The starting design is a 93-residue minibinder against RatA, a ribosome association toxin from Gammaproteobacteria.

Target: MSSINRSALVPYAAEQMYDLVNDIEAYPEFLPWCTAATVLARDPHAIRATLCLAKGALQQSFTTRNTLQAGRRIDMRLEAGPFQYLNGTWLFHPIGTQGCEVSLHLHFELAKGILGLAFGQVFKQLANSLVDAFCRRAEERYGTRRQC

Starting design: MSEEEKRERTEELLEEAREILERIENTEDEDGRRFLRREFMDVLKELAKIPGIDYEMETFEEFYEFFVNDEDTSFEDIAELLRDLIEEFEDLQ

Co-folded model of the target and the binder:
Amino acid sequence: MSSINRSALVPYAAEQMYDLVNDIEAYPEFLPWCTAATVLARDPHAIRATLCLAKGALQQSFTTRNTLQAGRRIDMRLEAGPFQYLNGTWLFHPIGTQGCEVSLHLHFELAKGILGLAFGQVFKQLANSLVDAFCRRAEERYGTRRQC
Amino acid sequence: MSEEEKRERTEELLEEAREILERIENTEDEDGRRFLRREFMDVLKELAKIPGIDYEMETFEEFYEFFVNDEDTSFEDIAELLRDLIEEFEDLQ
């Protein structure tokens, strides 16, 4: 079992950061190794989406069902992909009127096999970089304010 | 090759892989590490032929070259991956 826990204080409102994370179709524009992102279904409380990750000759996709609490929380559960399981949570805690704490908590176990190990390394590297990547994206989209 | 011959050959190659990994972990010279990692991968390619999954090793090797040359990849990351590979082949029998 592997766990990733990351957080950051950012000078952007919780709703702004939530909107960036929930804009899944934009992920290939700025997330390392993410080559495609497709939303399969969307309603106010849930999104099903498939991400494709690639590094070298390795290319693998996984699908999650995300449960949404607007502006505050996104829960992710695996529907399909090279994992035994994947559960994750994004949290967006307001700090004052113009800031928030963005947190990511992932718990997962990779599928067996040689290519499962390779995918696992790509996924771990991406996941460890996610909070920083979204902080940089926020600066691009909302402008520079305070250190991210 | 009989099932018993496959099992014996697999264990021989696994022992060789474990020995090479130990040498990698005890070597600080980067040229030495690079040489030993190539030997390790050659052993794994031979291992993969026995259950007939050597085609997966071709894809893995291309990924691996990207992985070991990535500036964000530490020696500890590489050693962990190599240990996990040995475990995968052990689980195949």
């Amino acid at each position: 079992m592997s766990s990733i826990n990351r957080s950051a204080l950012v000078p952007y409102a919780a709703e702004q950061m939530y909107d960036l994370v929930n804009d899944i179709e934009a992920y290939p524009e700025f997330l390392p190794w993410c080559t495609a992102a497709t939303v399969l279904a969307r309603d106010p409380h849930a999104i099903r989406a498939t991400l494709c990750l690639a590094k070298g000759a390795l290319q693998q996709s996984f699908t999650t069902r995300n449960t949404l609490q607007a502006g505050r929380r996104i829960d992710m559960r695996l529907e399909a992909g090279p994992f035994q399981y994947l559960n994750g949570t994004w949290l967006f805690h307001p700090i004052g009127t113009q800031g928030c704490e963005v947190s990511l908590h992932l718990h997962f176990e990779l599928a067996k096999g040689i290519l499962g190990l390779a995918f696992g390394q790509v996924f771990k590297q991406l996941a460890n970089s996610l909070v920083d990547a979204f902080c940089r994206r926020a600066e691009e989209r909302y402008g520079t304010r305070r250190q991210c | 090759m009989s099932e018993e011959e496959k099992r014996e050959r697999t264990e021989e190659l696994l022992e060789e892989a474990r020995e090479i990994l130990e040498r990698i972990e005890n070597t600080e010279d980067e040229d030495g590490r690079r040489f030993l990692r190539r030997e390790f991968m050659d052993v794994l390619k031979e291992l993969a032929k026995i259950p007939g999954i050597d085609y997966e090793m071709e894809t893995f090797e291309e990924f691996y070259e990207f992985f070991v040359n990535d500036e964000d990849t530490s020696f500890e990351d590489i050693a962990e991956l190599l240990r996990d590979l040995i475990e995968e082949f052990e689980d195949l029998q």

The binder sits on the target through helices 3 and 4. Its Phe60, Phe63, Phe67 and Leu85 lie along the target helix spanning Ile114 to Gln125, while its Thr59, Glu62, Phe66 and Asp70 meet a second target segment, Lys55 to Leu58. Nothing here is measured: structures are computed, and every verdict on binding comes from scoring a predicted interface.

## Design 1: Leu81

Mutating binder leucine 81 to histidine is computed to be strongly unfavorable. The leucine, in helix 4, only grazes target Leu117 and Gln121, yet the variant cannot be placed reliably. Such light contacts do not explain the loss, although histidine may disturb the binder's own packing.

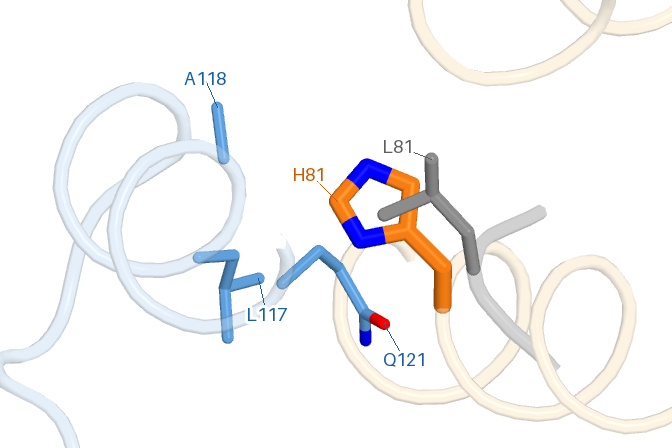
Leucine 81 to histidine near target Leu117, Ala118 and Gln121, with the old side chain gray, the new one orange and target residues blue. Here and below, any dashes link polar atoms that lie close in one sampled model; the description keeps to bonds found in a majority of the models.

## Design 2: Glu80 and Leu81

With glutamate 80 to glutamine alongside leucine 81 to histidine, predicted affinity again decreases sharply from the start. Glu80 has only a marginal contact with target Lys124, and neutralizing it does not restore a dependable pose.

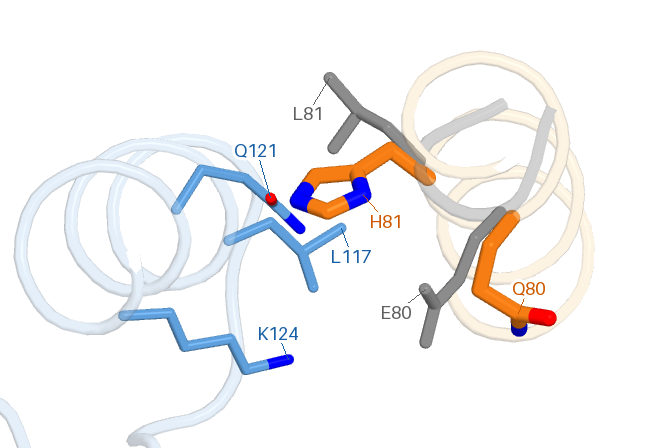
Glutamate 80 to glutamine and leucine 81 to histidine, overlaid on the earlier pose near target Leu117, Gln121 and Lys124.

## Design 3: Phe60 and Phe66

Phenylalanine 60 to tryptophan with phenylalanine 66 to leucine is far inferior by the score. In helix 3, Phe60 rests on target Ile114 and Ala118, and Phe66 on target Lys55 and Gly56. No convincing complex forms, perhaps through crowding at 60 or reduced coverage at 66; the two cannot be separated.

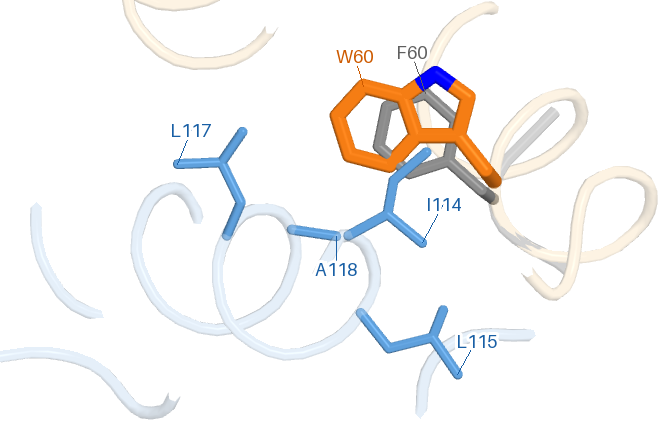
Phenylalanine 60 to tryptophan beside target Ile114 and Ala118.

## Design 4: Phe60

Phenylalanine 60 to tyrosine, alone, gives a design predicted to bind much worse. Its placement is uncertain, but the added hydroxyl plausibly suits the nonpolar surface of target Ile114 and Ala118 poorly.

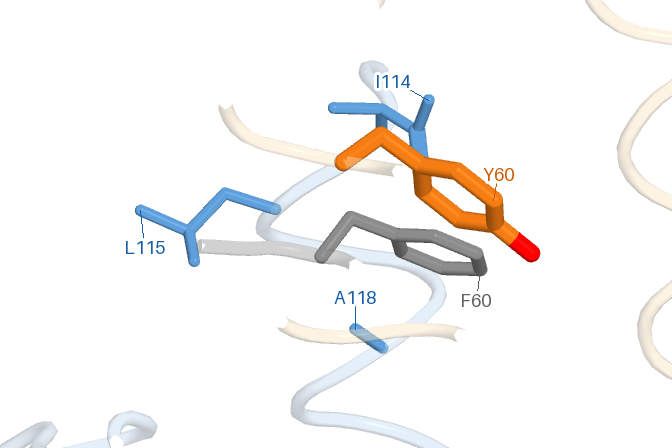
Phenylalanine 60 to tyrosine beside target Ile114, Leu115 and Ala118.

## Design 5: Thr59

Predicted affinity decreases greatly on changing threonine 59 to aspartate. The threonine, in helix 3, lies against target Ala57 and Leu115, whereas the variant has no trustworthy pose. Burying a carboxylate between these nonpolar residues is probably costly.

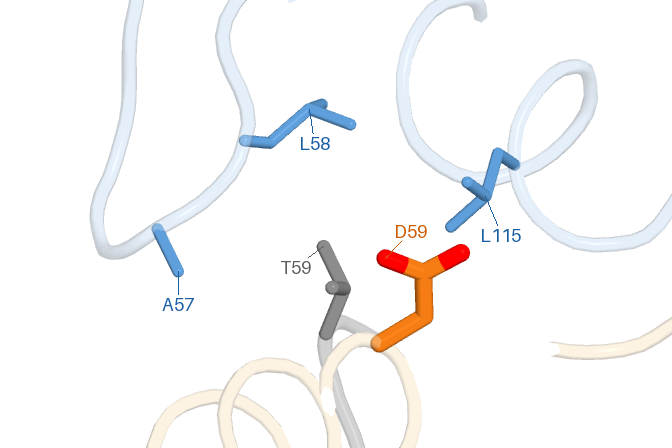
Threonine 59 to aspartate, overlaid on the earlier pose near target Ala57, Leu58 and Leu115.

## Design 6: Thr59

Threonine 59 to isoleucine is computed to be favorable. Isoleucine keeps the contacts with target Ala57 and Leu115 and adds Leu58, while binder Glu56 now reaches target Ile114. A larger, wholly nonpolar side chain apparently fits this hydrophobic patch better. This design becomes the running best.

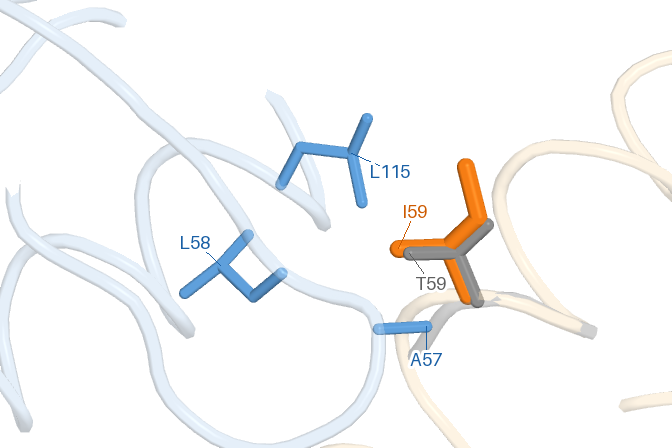
Threonine 59 to isoleucine among target Ala57, Leu58 and Leu115.

## Design 7: Phe67

Changing phenylalanine 67 to tryptophan leaves predicted affinity essentially unchanged. Either ring leans from helix 3 onto target Gln121. Binder Thr73 gains a hydrogen bond to target Gln125, but Ile59 loses target Leu58, and these effects may cancel. The mutation is not kept.

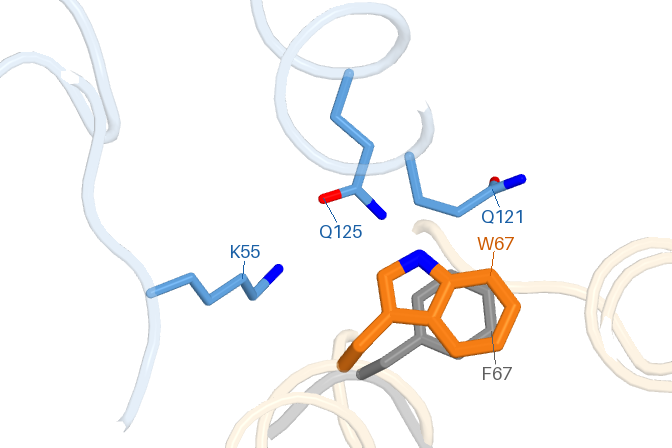
Phenylalanine 67 to tryptophan near target Lys55, Gln121 and Gln125.

## Design 8: Glu62

Glutamate 62 to aspartate is superior by the score. Both helix 3 residues touch target Ala57, but aspartate also hydrogen-bonds to its backbone. The shorter side chain seems to hold the same charge at a better distance from this loop. Asp62 joins Ile59 in the running best.

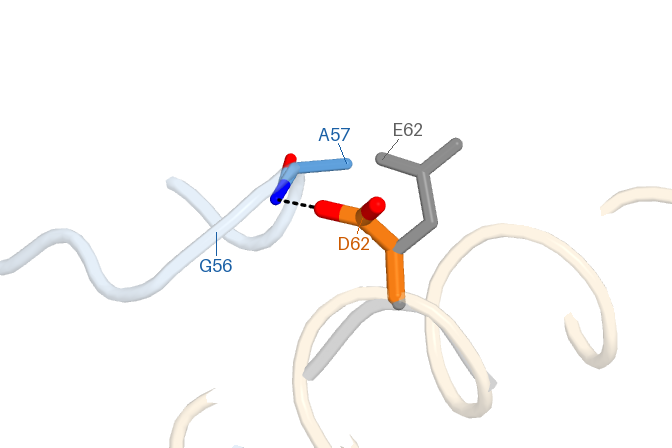
Glutamate 62 to aspartate beside target Gly56 and Ala57.

## Design 9: Asp84 and Leu85

Together, aspartate 84 to glutamate and leucine 85 to glycine are computed to be highly unfavorable. Both original residues contact target Leu117, and Leu85 also meets Ile114; the variant finds no reliable position. Glycine removes a hydrophobic side chain and may destabilize helix 4, though its effect is not isolated.

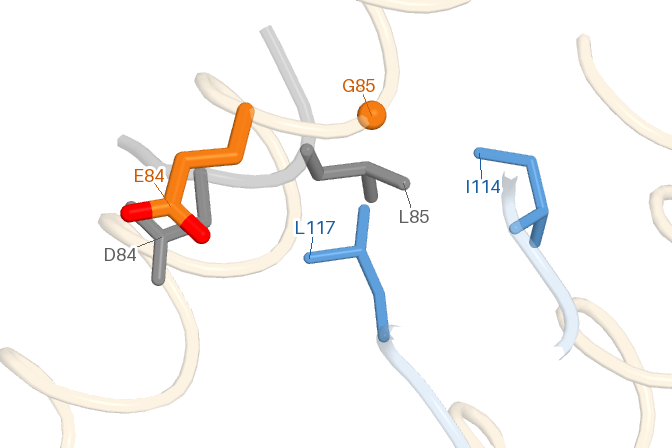
Aspartate 84 to glutamate and leucine 85 to glycine near target Ile114 and Leu117.

## Design 10: Phe66 and Phe67

With phenylalanine 66 to histidine and phenylalanine 67 to tryptophan, predicted affinity increases. His66 preserves the ring contact with target Lys55 and Gly56. Phe67 touches target Gln121 and Gln125 in the running best, whereas Trp67 spans Gln121 and Lys55, possibly helping to enclose the lysine. Tryptophan alone is neutral in an earlier background, so the gain cannot be assigned to either mutation. Both are carried forward.

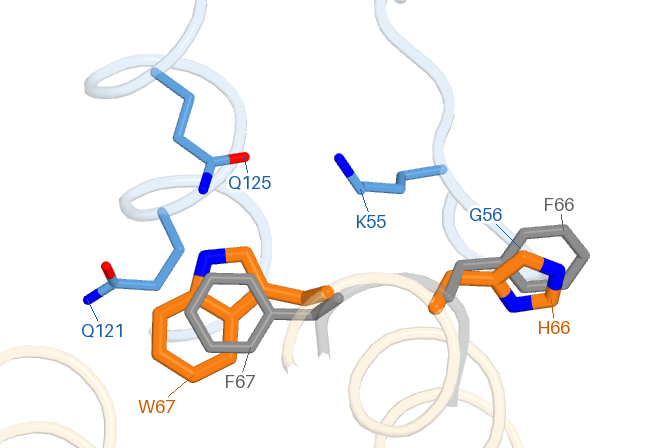
Phenylalanine 66 to histidine and phenylalanine 67 to tryptophan near target Lys55, Gly56, Gln121 and Gln125.

## Design 11: Glu65 and Ser74

Glutamate 65 to arginine with serine 74 to threonine scores about level with the running best, which stands. Neither position, in helix 3 and the following loop respectively, contacts the target consistently before or after. Binder Asp62 loses target Gly56 without evident cost.

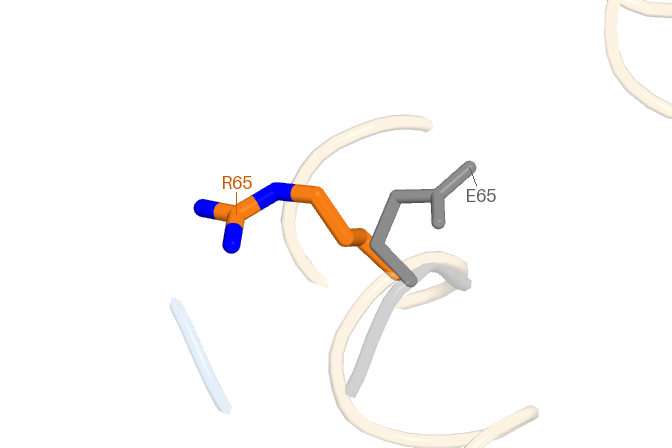
Glutamate 65 to arginine, with no target residue close enough to draw.

## Design 12: Asp70

The design changing aspartate 70 to tryptophan is predicted to bind far worse. This loop residue trades its salt bridge with target Lys55 for packing against Trp33, Val122 and Gln125. Binder Phe63 also loses target Lys55, and Asp62 and His66 lose target Gly56, suggesting that the charge pair anchors this edge of the interface.

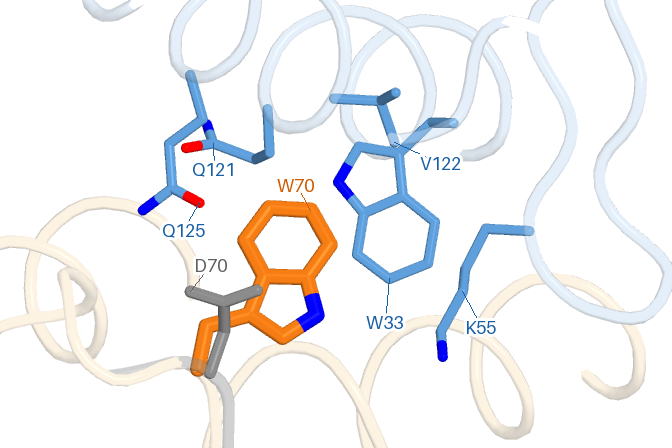
Aspartate 70 to tryptophan near target Trp33, Lys55, Val122 and Gln125.

## Design 13: Phe60 and Leu81

Phenylalanine 60 to tyrosine combined with leucine 81 to valine is inferior by the score. Tyr60 retains target Ile114 and Ala118 and hydrogen-bonds to Gln121. Leu81 by now contacts target Leu117 and Gln121, but valine reaches only Gln121. Binder Ile59, Asp62 and Leu85 lose target Leu58, Gly56 and Ile114, respectively. The new bond apparently fails to offset this looser packing.

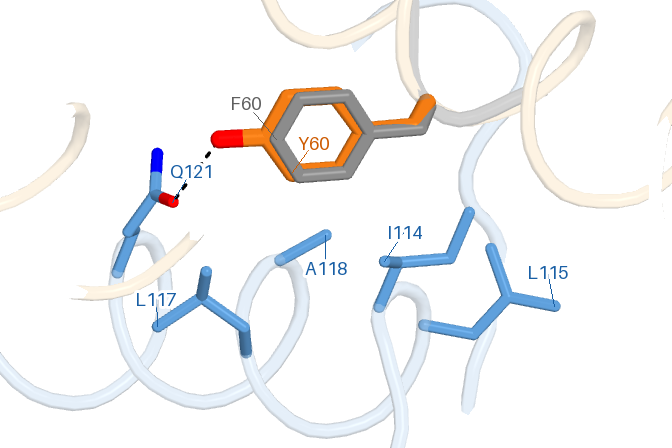
Phenylalanine 60 to tyrosine near target Ile114, Ala118 and Gln121.

## Design 14: Phe63 and Leu85

On mutating phenylalanine 63 to leucine and leucine 85 to serine, predicted affinity decreases steeply. Phe63 bridges both target segments, touching Lys55, Leu58, Ala118, Gln121 and Val122, while Leu85 covers target Ile114 and Leu117. The variant cannot be positioned with confidence, and either loss of hydrophobic surface could be responsible.

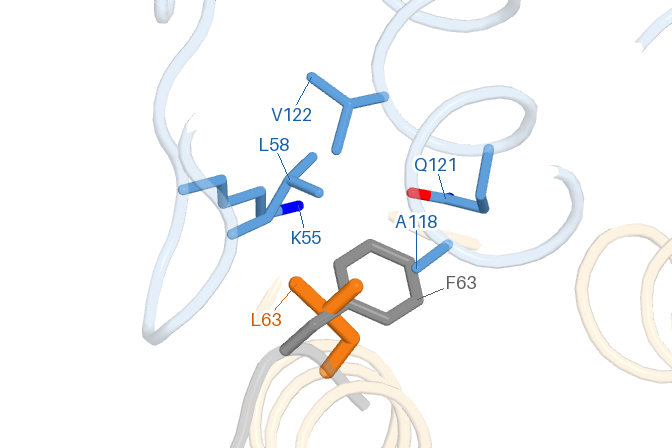
Phenylalanine 63 to leucine among target Lys55, Leu58, Ala118, Gln121 and Val122.

## Design 15: Ile59

Isoleucine 59 to glycine is computed to be very unfavorable. Glycine loses target Leu58 and scarcely reaches Ala57 and Leu115, and binder Glu56 leaves target Ile114 and Leu115. New contacts elsewhere, including a salt bridge from Glu80 to target Lys124, do not compensate, supporting a need for nonpolar bulk at 59.

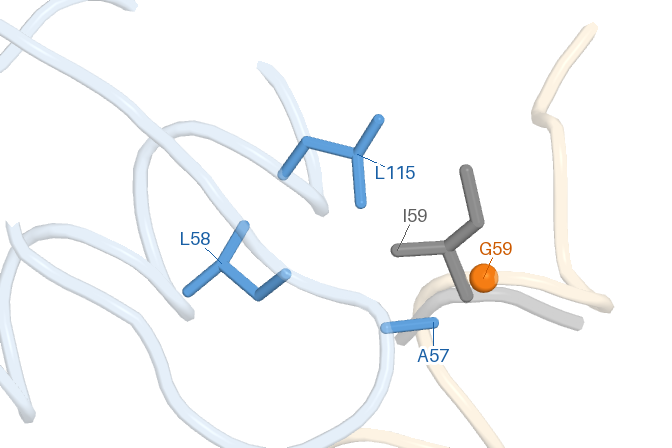
Isoleucine 59 to glycine beside target Ala57, Leu58 and Leu115.

## What the predictions favor

The best overall is design 10, carrying Ile59, Asp62, His66 and Trp67. It has a confidently modelled interface and is predicted to bind far better than the start.

Final design: MSEEEKRERTEELLEEAREILERIENTEDEDGRRFLRREFMDVLKELAKIPGIDYEMEIFEDFYEHWVNDEDTSFEDIAELLRDLIEEFEDLQ

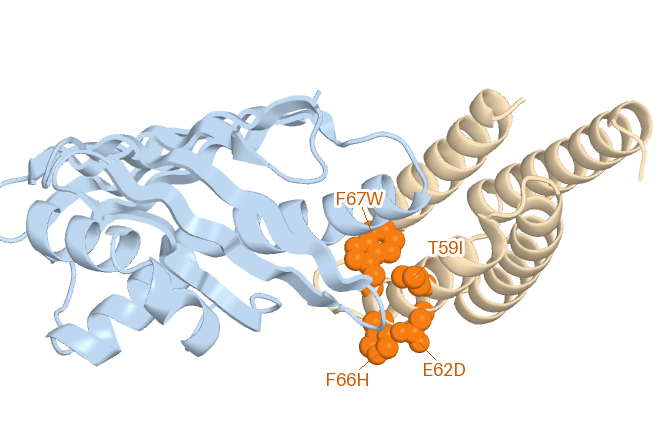
The final complex, with the target pale blue, the binder pale orange and side chains differing from the start as orange spheres.

The predictions favor a hydrophobic center on the binder: isoleucine at 59 against target Ala57, Leu58 and Leu115, with phenylalanines at 60 and 63 and leucines at 81 and 85 along the target helix. Support for 63 and 85 comes only from paired mutations. Around target Lys55 to Ala57, they favor a short hydrogen-bond acceptor at binder position 62, histidine and tryptophan together at 66 and 67, and a salt-bridging aspartate at 70. They disfavor aspartate or glycine at 59, tyrosine at 60, histidine at 81, shrinking the central hydrophobic residues, and exchanging the Lys55 salt bridge for bulk.